Researcher: The starting design is an antibody Fv against the house dust mite allergen Der p 2.

Target: DQVDVKDCANHEIKKVLVPGCHGSEPCIIHRGKPFQLEAVFEANQNTKTAKIEIKASIDGLEVDVPGIDPNACHYMKCPLVKGQQYDIKYTWNVPKIAPKSENVVVTVKVMGDDGVLACAIATHAKIRD

Starting design: VH: QVQLQESGPGLVKPSETLSLTCTVSGFSSSSGYWHWVRQAPGKGLEWLGVILYSGDTEYNTPFTSRLTISVDTSKNQFSLKLSSVTAADTAVYYCARLDSTSRLHWGQGTLVTVSS VL: EIVLTQSPDFQSVTPKEKVTITCRASQSVGSNLHWYQQKPDQSPKLLIKHANTLQSGIPSRFSGSGSGTDFTLTINSLEAEDAATYYCQQSQITTLTFGQGTKLEIK

This is the structural model for those sequences.
Amino acid sequence: DQVDVKDCANHEIKKVLVPGCHGSEPCIIHRGKPFQLEAVFEANQNTKTAKIEIKASIDGLEVDVPGIDPNACHYMKCPLVKGQQYDIKYTWNVPKIAPKSENVVVTVKVMGDDGVLACAIATHAKIRD
Amino acid sequence: QVQLQESGPGLVKPSETLSLTCTVSGFSSSSGYWHWVRQAPGKGLEWLGVILYSGDTEYNTPFTSRLTISVDTSKNQFSLKLSSVTAADTAVYYCARLDSTSRLHWGQGTLVTVSS
Amino acid sequence: EIVLTQSPDFQSVTPKEKVTITCRASQSVGSNLHWYQQKPDQSPKLLIKHANTLQSGIPSRFSGSGSGTDFTLTINSLEAEDAATYYCQQSQITTLTFGQGTKLEIK
């Protein structure tokens, strides 16, 4: 359930949980199915807004990630207070035509009013049927 | 920035195949989700289908037997073919890109008239 | 398929009045619900993205609200130029859908 991610900010993320995935083992994203995740992080700023920015590299090619609601405040109580922990649960409906790949790198960055709130790079994801 | 431009014949005869091309500029077509949407005169917006750079497609159910969407990444183009057209297929046809914020970026649209 | 149902289909409105248009989704779309304005012989114009984010250049009398399945577009103090057809559109899944449209006319 807890998965390994690389931090790309200042370790604001405390853990990431994906049902059915563990550590650095392959974590399967099934095309046309919901993909659930939970992240716990500590706010590094007081902010009224929190915007999710997501990039995916599939076999070295940057590919759009559709169906993501970029407003993180829909999934946690905003405004955020510096020093407090927040828990986000999110479900992504994976497109049926998403590219199948064993070489997937996903970068998720959350932006607040004063800059980066959190940043993670997931390198163990696989996109399959 | 990213620009989408539809092209193709503005007049198609009944029973023939409607063929349109969307040319993408300012962005690589190999990374996007590319859509076709149409609007018949006086009617609402109708989604037709989507293609990914891999060539994988999904079509709106009423069109599955007549619609083919294809992509040519070397030309930064994707195309629509709709076979066996009737007057009901007269519409403005739009191509569009769905981006990572789930926003559509629309082309200018091109009117296709199906008439003898 | 996610079906979007707008209400009303048509409304004749006096200038300066408040107008409310609703969009109901057959299943949750989160905040991936967008509103467009279309005037005769024009392409659709994005007004509001992600339920409540007003696009640059759109007058502040337009606002949006809702999440999940029930969404509202509000025009506070209608202007004559707001006579148009309004559409909601979901992008929660890549098989996109549009509401049937709401036509606003000025009395």

How does it sit?

Modeller: All structures and binding outcomes here come from prediction, not measurement. Numbering is sequential along each chain. HC and LC mark the binder's heavy and light chains, and unprefixed residues are the target's.

HC Y33, HC V50 and HC L52 gather around the target's I97. HC D56 forms a salt bridge with R31, and HC R97 with D64. HC CDR3 hydrogen-bonds to the backbone of V65, G67 and I68, while the LC reaches P66, P70 and H74.

Researcher: Taking that as the parent, the best design so far, does HC V50L impair binding?

Modeller: Yes, predicted binding is impaired. Leucine still lies against I97, but HC Y33 loses P95, and HC S31 replaces HC Y53 against L61 and V63. The longer side chain may displace its neighbours.

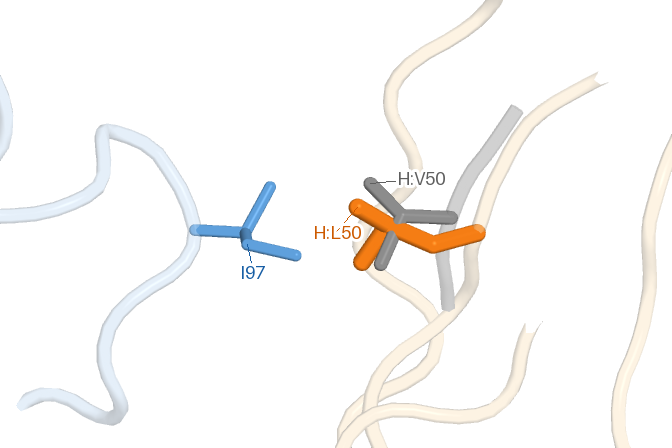
HC V50L beside target I97, with the old side chain gray, the new one orange and the target blue. Each close-up shows one of several predicted models, with close polar atoms joined by dashes; the text counts only contacts that most of the models share.

Researcher: Do HC Y33V, HC L52E and LC T94Y together reduce binding?

Modeller: Yes, the predicted loss is large, and the pose shifts. HC V33 touches only P99, where tyrosine covers D64, P66, P95 and I97. HC E52 pairs with R31 and LC Y94 adds I97 and A98, apparently without compensating. No single mutation can be blamed.

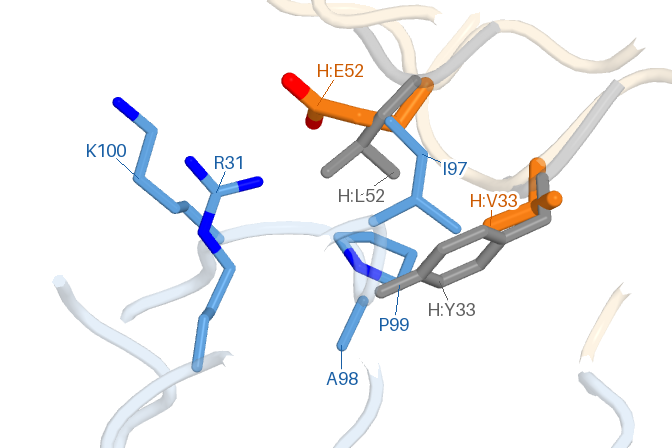
HC L52E and HC Y33V near target R31 and I97 to K100, with the old binder laid onto the new pose.

Researcher: Is the HC L52I variant worse at binding than the parent?

Modeller: No, it is predicted to be better and becomes the parent. Isoleucine keeps I97 and P99 but gives up A98. HC S30 gains L61, while HC Y53 leaves L61 and V63. Branching nearer the backbone may fit this hydrophobic surface more snugly.

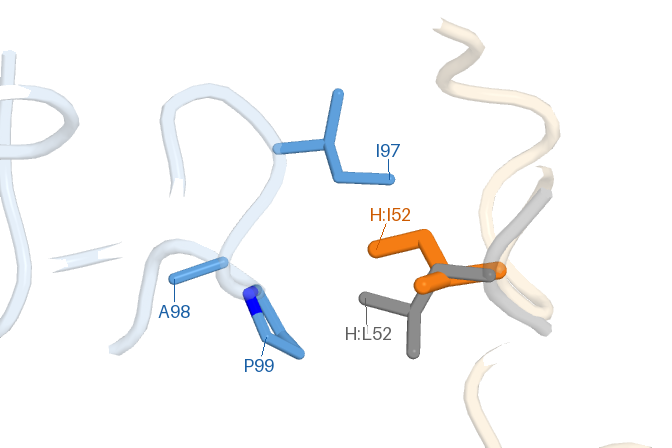
HC L52I with target I97, A98 and P99.

Researcher: Does HC Y53R impair binding?

Modeller: No, modelled binding is left intact, and the parent stays. Tyrosine rests on P99 and arginine on L61, so one nonpolar contact may simply replace another.

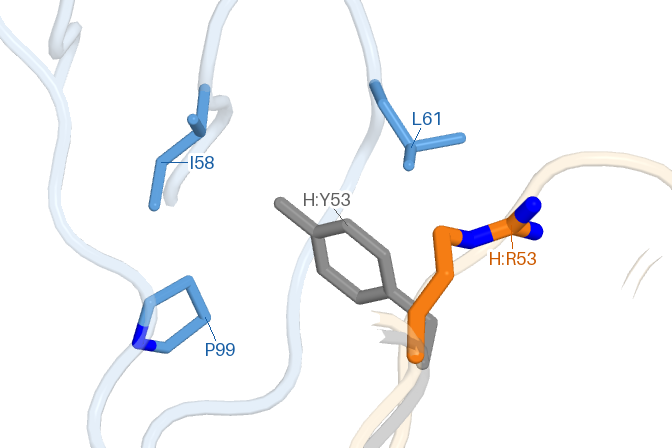
HC Y53R with target I58, L61 and P99.

Researcher: Does LC S91Y reduce binding?

Modeller: Yes, it reduces predicted binding. Serine only grazes G67, whereas tyrosine presses against it. Despite gains elsewhere, hydrogen bonds from HC S102 to G67 and LC S31 to D69 disappear, suggesting that the ring crowds this loop.

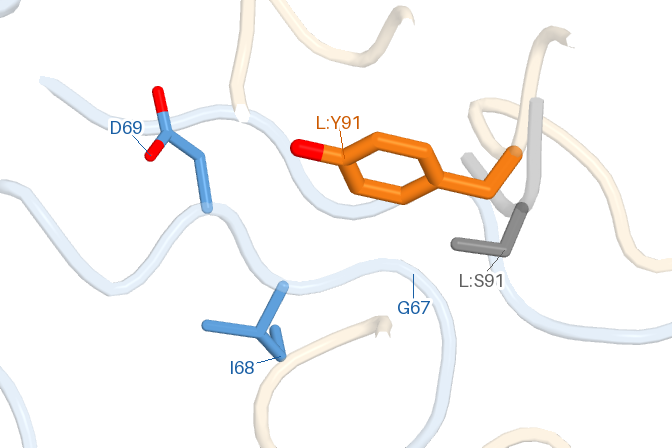
LC S91Y with target G67, I68 and D69.

Researcher: Is the HC I52Y variant a worse binder than the parent?

Modeller: Yes, it is predicted to be far worse. Tyrosine still meets I97 and P99, but HC Y53 loses P99 and HC S31 loses its backbone hydrogen bond with D64. The ring is probably too bulky here.

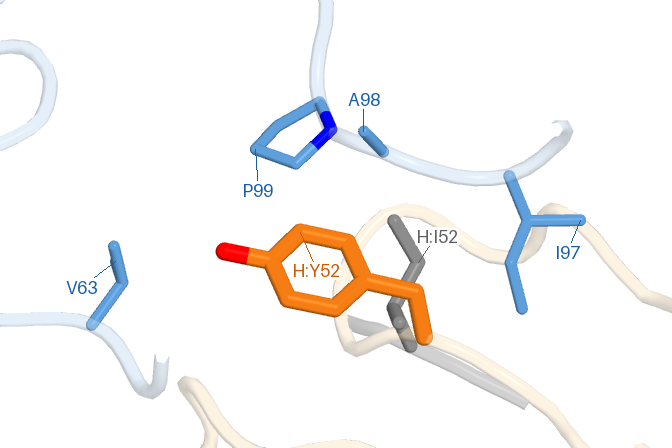
HC I52Y with target V63, I97, A98 and P99.

Researcher: Does HC V50F impair binding?

Modeller: Yes, computed binding is severely impaired. Contact with I97 remains and HC E58 gains a salt bridge with K96, but HC CDR1 loses contacts with L61, E62 and D64. Valine, leucine and phenylalanine suggest a penalty that grows with size.

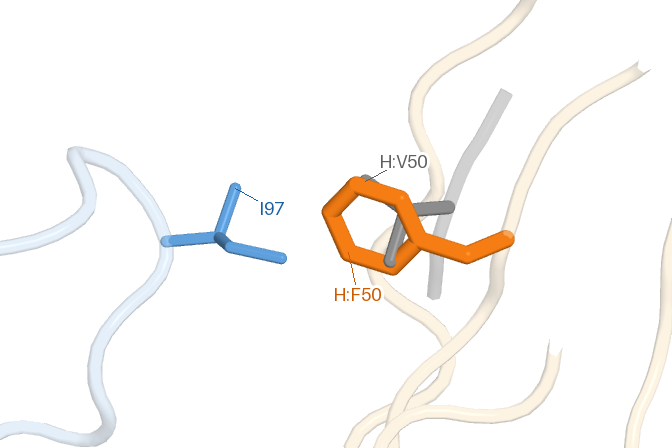
HC V50F beside target I97.

Researcher: Does HC S100W reduce binding?

Modeller: No, predicted binding holds, with the parent unchanged. Serine's hydrogen bonds to D64 and the V65 backbone give way to tryptophan lying on the target's I52 and E53, apparently an even trade.

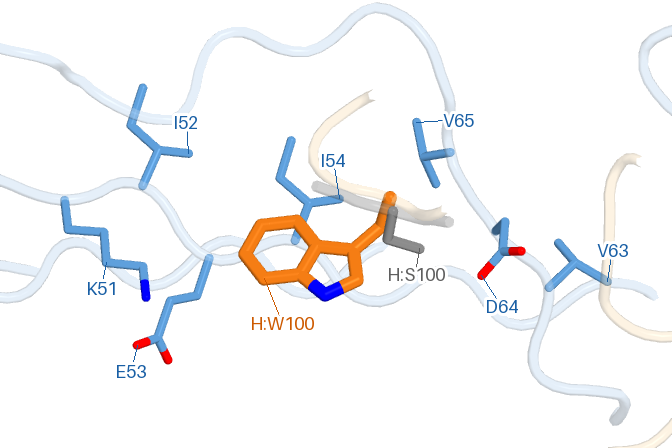
HC S100W with target K51 to I54 and V63 to V65.

Researcher: Is the variant with HC G32S, LC S31A and LC N52D worse than the parent?

Modeller: No, its predicted binding is slightly better, and all three mutations carry forward. HC S32 hydrogen-bonds to D64, which glycine hardly reaches. LC A31 trades hydrogen bonds with D69 for packing against H74. LC D52 hydrogen-bonds to H74, where asparagine has no lasting contact. This step alone cannot divide the credit.

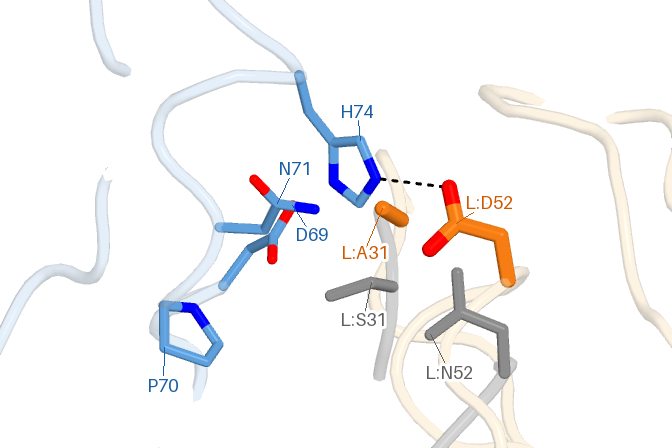
LC S31A and LC N52D with target D69, P70, N71 and H74.

Researcher: Do HC S29I, HC L98E and LC S91A impair binding?

Modeller: No, binding is expected to stay intact, and the parent is kept. HC I29 loses serine's faint touch on E62, HC E98 rests on P66 as leucine does, and LC A91 still only skims G67. Glutamate's methylene groups may stand in for leucine.

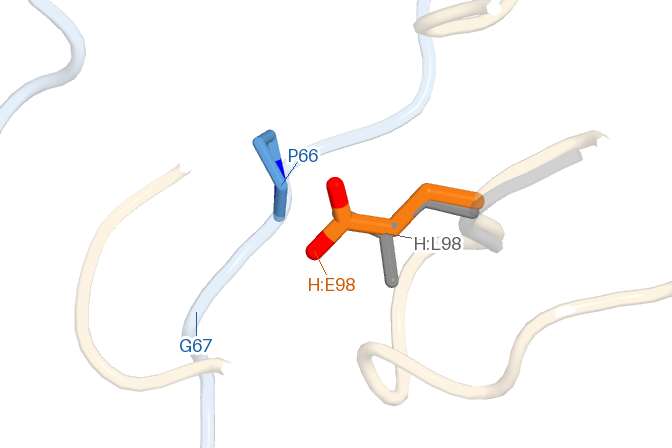
HC L98E with target P66 and G67.

Researcher: Does the reversion LC A31S reduce binding?

Modeller: Yes, predicted binding falls slightly, so alanine stays. Serine keeps the H74 packing and adds hydrogen bonds to D69 and H74, while HC S30 loses E62, V63 and D64. This isolates a small benefit from alanine, perhaps because serine's bonds do not repay the cost of shedding water.

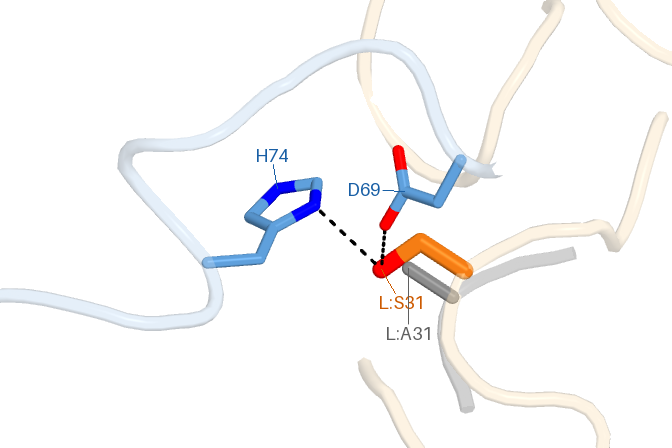
LC A31S with target D69 and H74.

Researcher: Is the HC I51M variant worse at binding than the parent?

Modeller: Yes, it is modelled as worse. Either side chain scarcely reaches I97. HC S30 again loses its contacts, but that also happens without penalty in the step containing HC L98E, so the contacts leave this result unexplained.

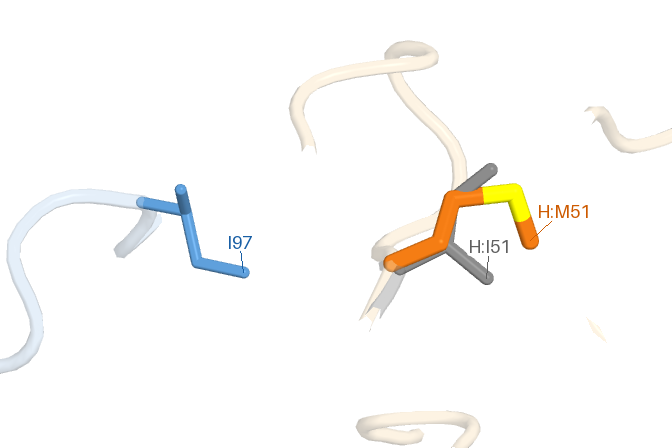
HC I51M near target I97.

Researcher: Does LC T94V impair binding?

Modeller: No, predicted binding is about the same, and threonine stays. The similarly shaped valine also sits against P66 and P95, suggesting that the hydroxyl is dispensable.

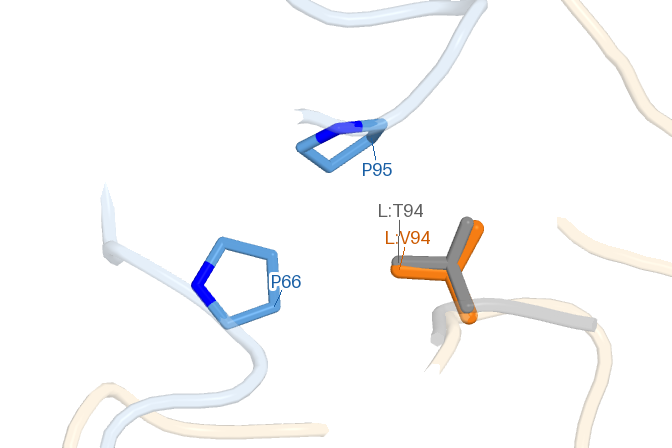
LC T94V with target P66 and P95.

Researcher: Does HC R103I reduce binding?

Modeller: No, it increases predicted binding and gives a new parent. Neither residue has a stable contact with the target, but HC T101 now meets P70 and LC Q92 hydrogen-bonds to N93. The effect is presumably indirect, perhaps through the shape of HC CDR3.

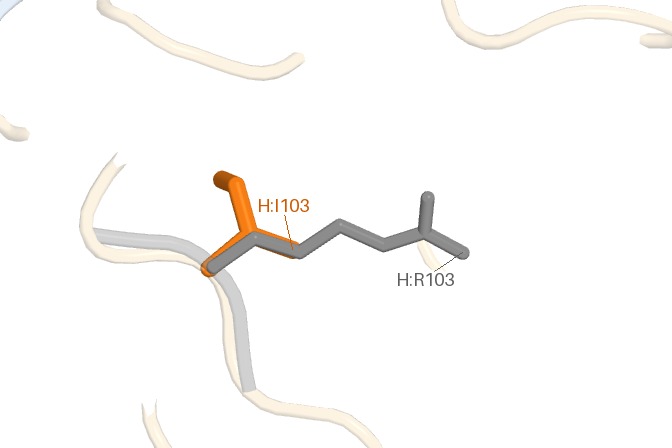
HC R103I, with no target residue close enough to be drawn.

Researcher: Is the variant with HC S29I, HC S32L and LC A31Y worse than the parent?

Modeller: No, it is predicted to be equivalent and is not carried forward. HC I29 has no lasting contact, HC L32 exchanges the D64 hydrogen bond for packing on V63 and P99, and LC Y31 extends from H74 to D69 and Y75. Added packing may offset lost polar contacts.

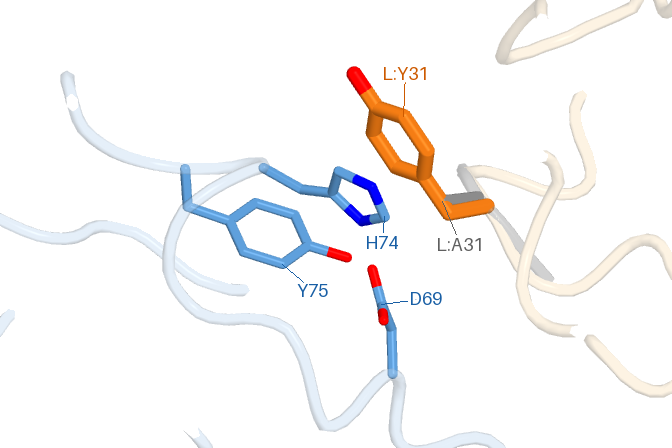
LC A31Y with target D69, H74 and Y75.

Researcher: Does HC T101I impair binding?

Modeller: No, computed binding is left intact, and the parent stays. Both residues lie against P70. HC R97 loses its D64 salt bridge, HC L98 leaves P66 and HC S102 loses its bond to I68. The contacts do not explain why this is tolerated.

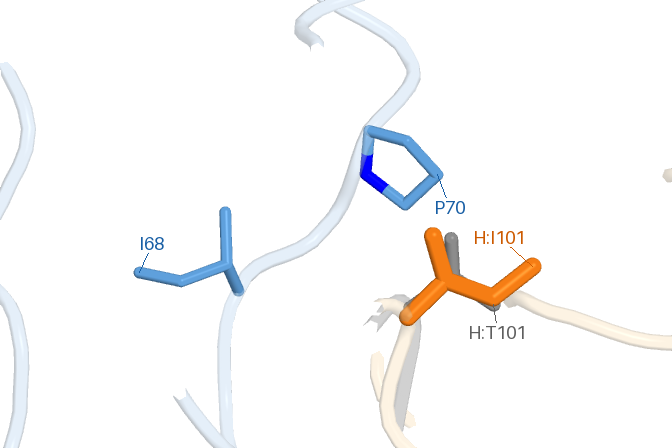
HC T101I with target I68 and P70.

Researcher: Which design is best overall?

Modeller: The one carrying HC G32S, HC L52I, HC R103I, LC S31A and LC N52D. It is predicted to bind far better than the start, with a confidently modelled interface.

Final design: VH: QVQLQESGPGLVKPSETLSLTCTVSGFSSSSSYWHWVRQAPGKGLEWLGVIIYSGDTEYNTPFTSRLTISVDTSKNQFSLKLSSVTAADTAVYYCARLDSTSILHWGQGTLVTVSS VL: EIVLTQSPDFQSVTPKEKVTITCRASQSVGANLHWYQQKPDQSPKLLIKHADTLQSGIPSRFSGSGSGTDFTLTINSLEAEDAATYYCQQSQITTLTFGQGTKLEIK

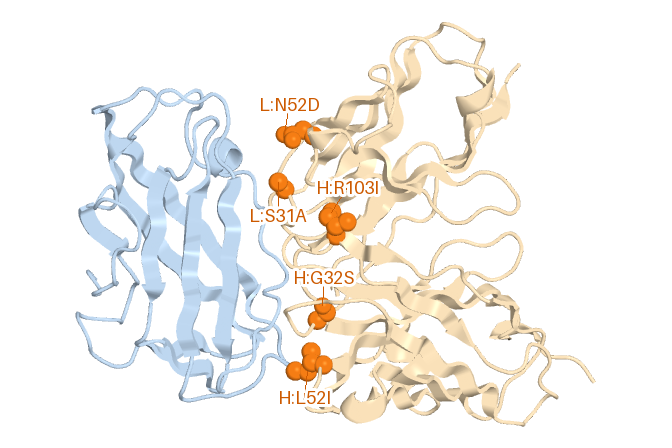
The whole final complex, with the target pale blue, the binder pale orange and side chains that differ from the start as orange spheres.

Researcher: What does this target want from a binder?

Modeller: The predictions favor compact, branched hydrophobic residues around the target's I97 and P99, namely HC V50 and HC I52, beside the aromatic HC Y33. At the rim, the acidic HC D56 pairs with R31.

Along E62 to I68, the favored design offers hydrogen bonds from serines at HC 30 to 32 and HC 102, with HC R97 opposite D64. At H74, alanine is slightly preferred to serine at LC 31. LC D52 also bonds there, though neither it nor HC S32 is tested alone. Away from direct contact, isoleucine is favored over arginine at HC 103.

HC 53, HC 100, HC 101 and LC 94 each tolerate the replacement tried, without gain. The predictions argue against larger residues at HC 50, tyrosine at HC 52 or LC 91, methionine at HC 51, and the combination of HC Y33V, HC L52E and LC T94Y. Around I97 especially, they favor close fit over added bulk.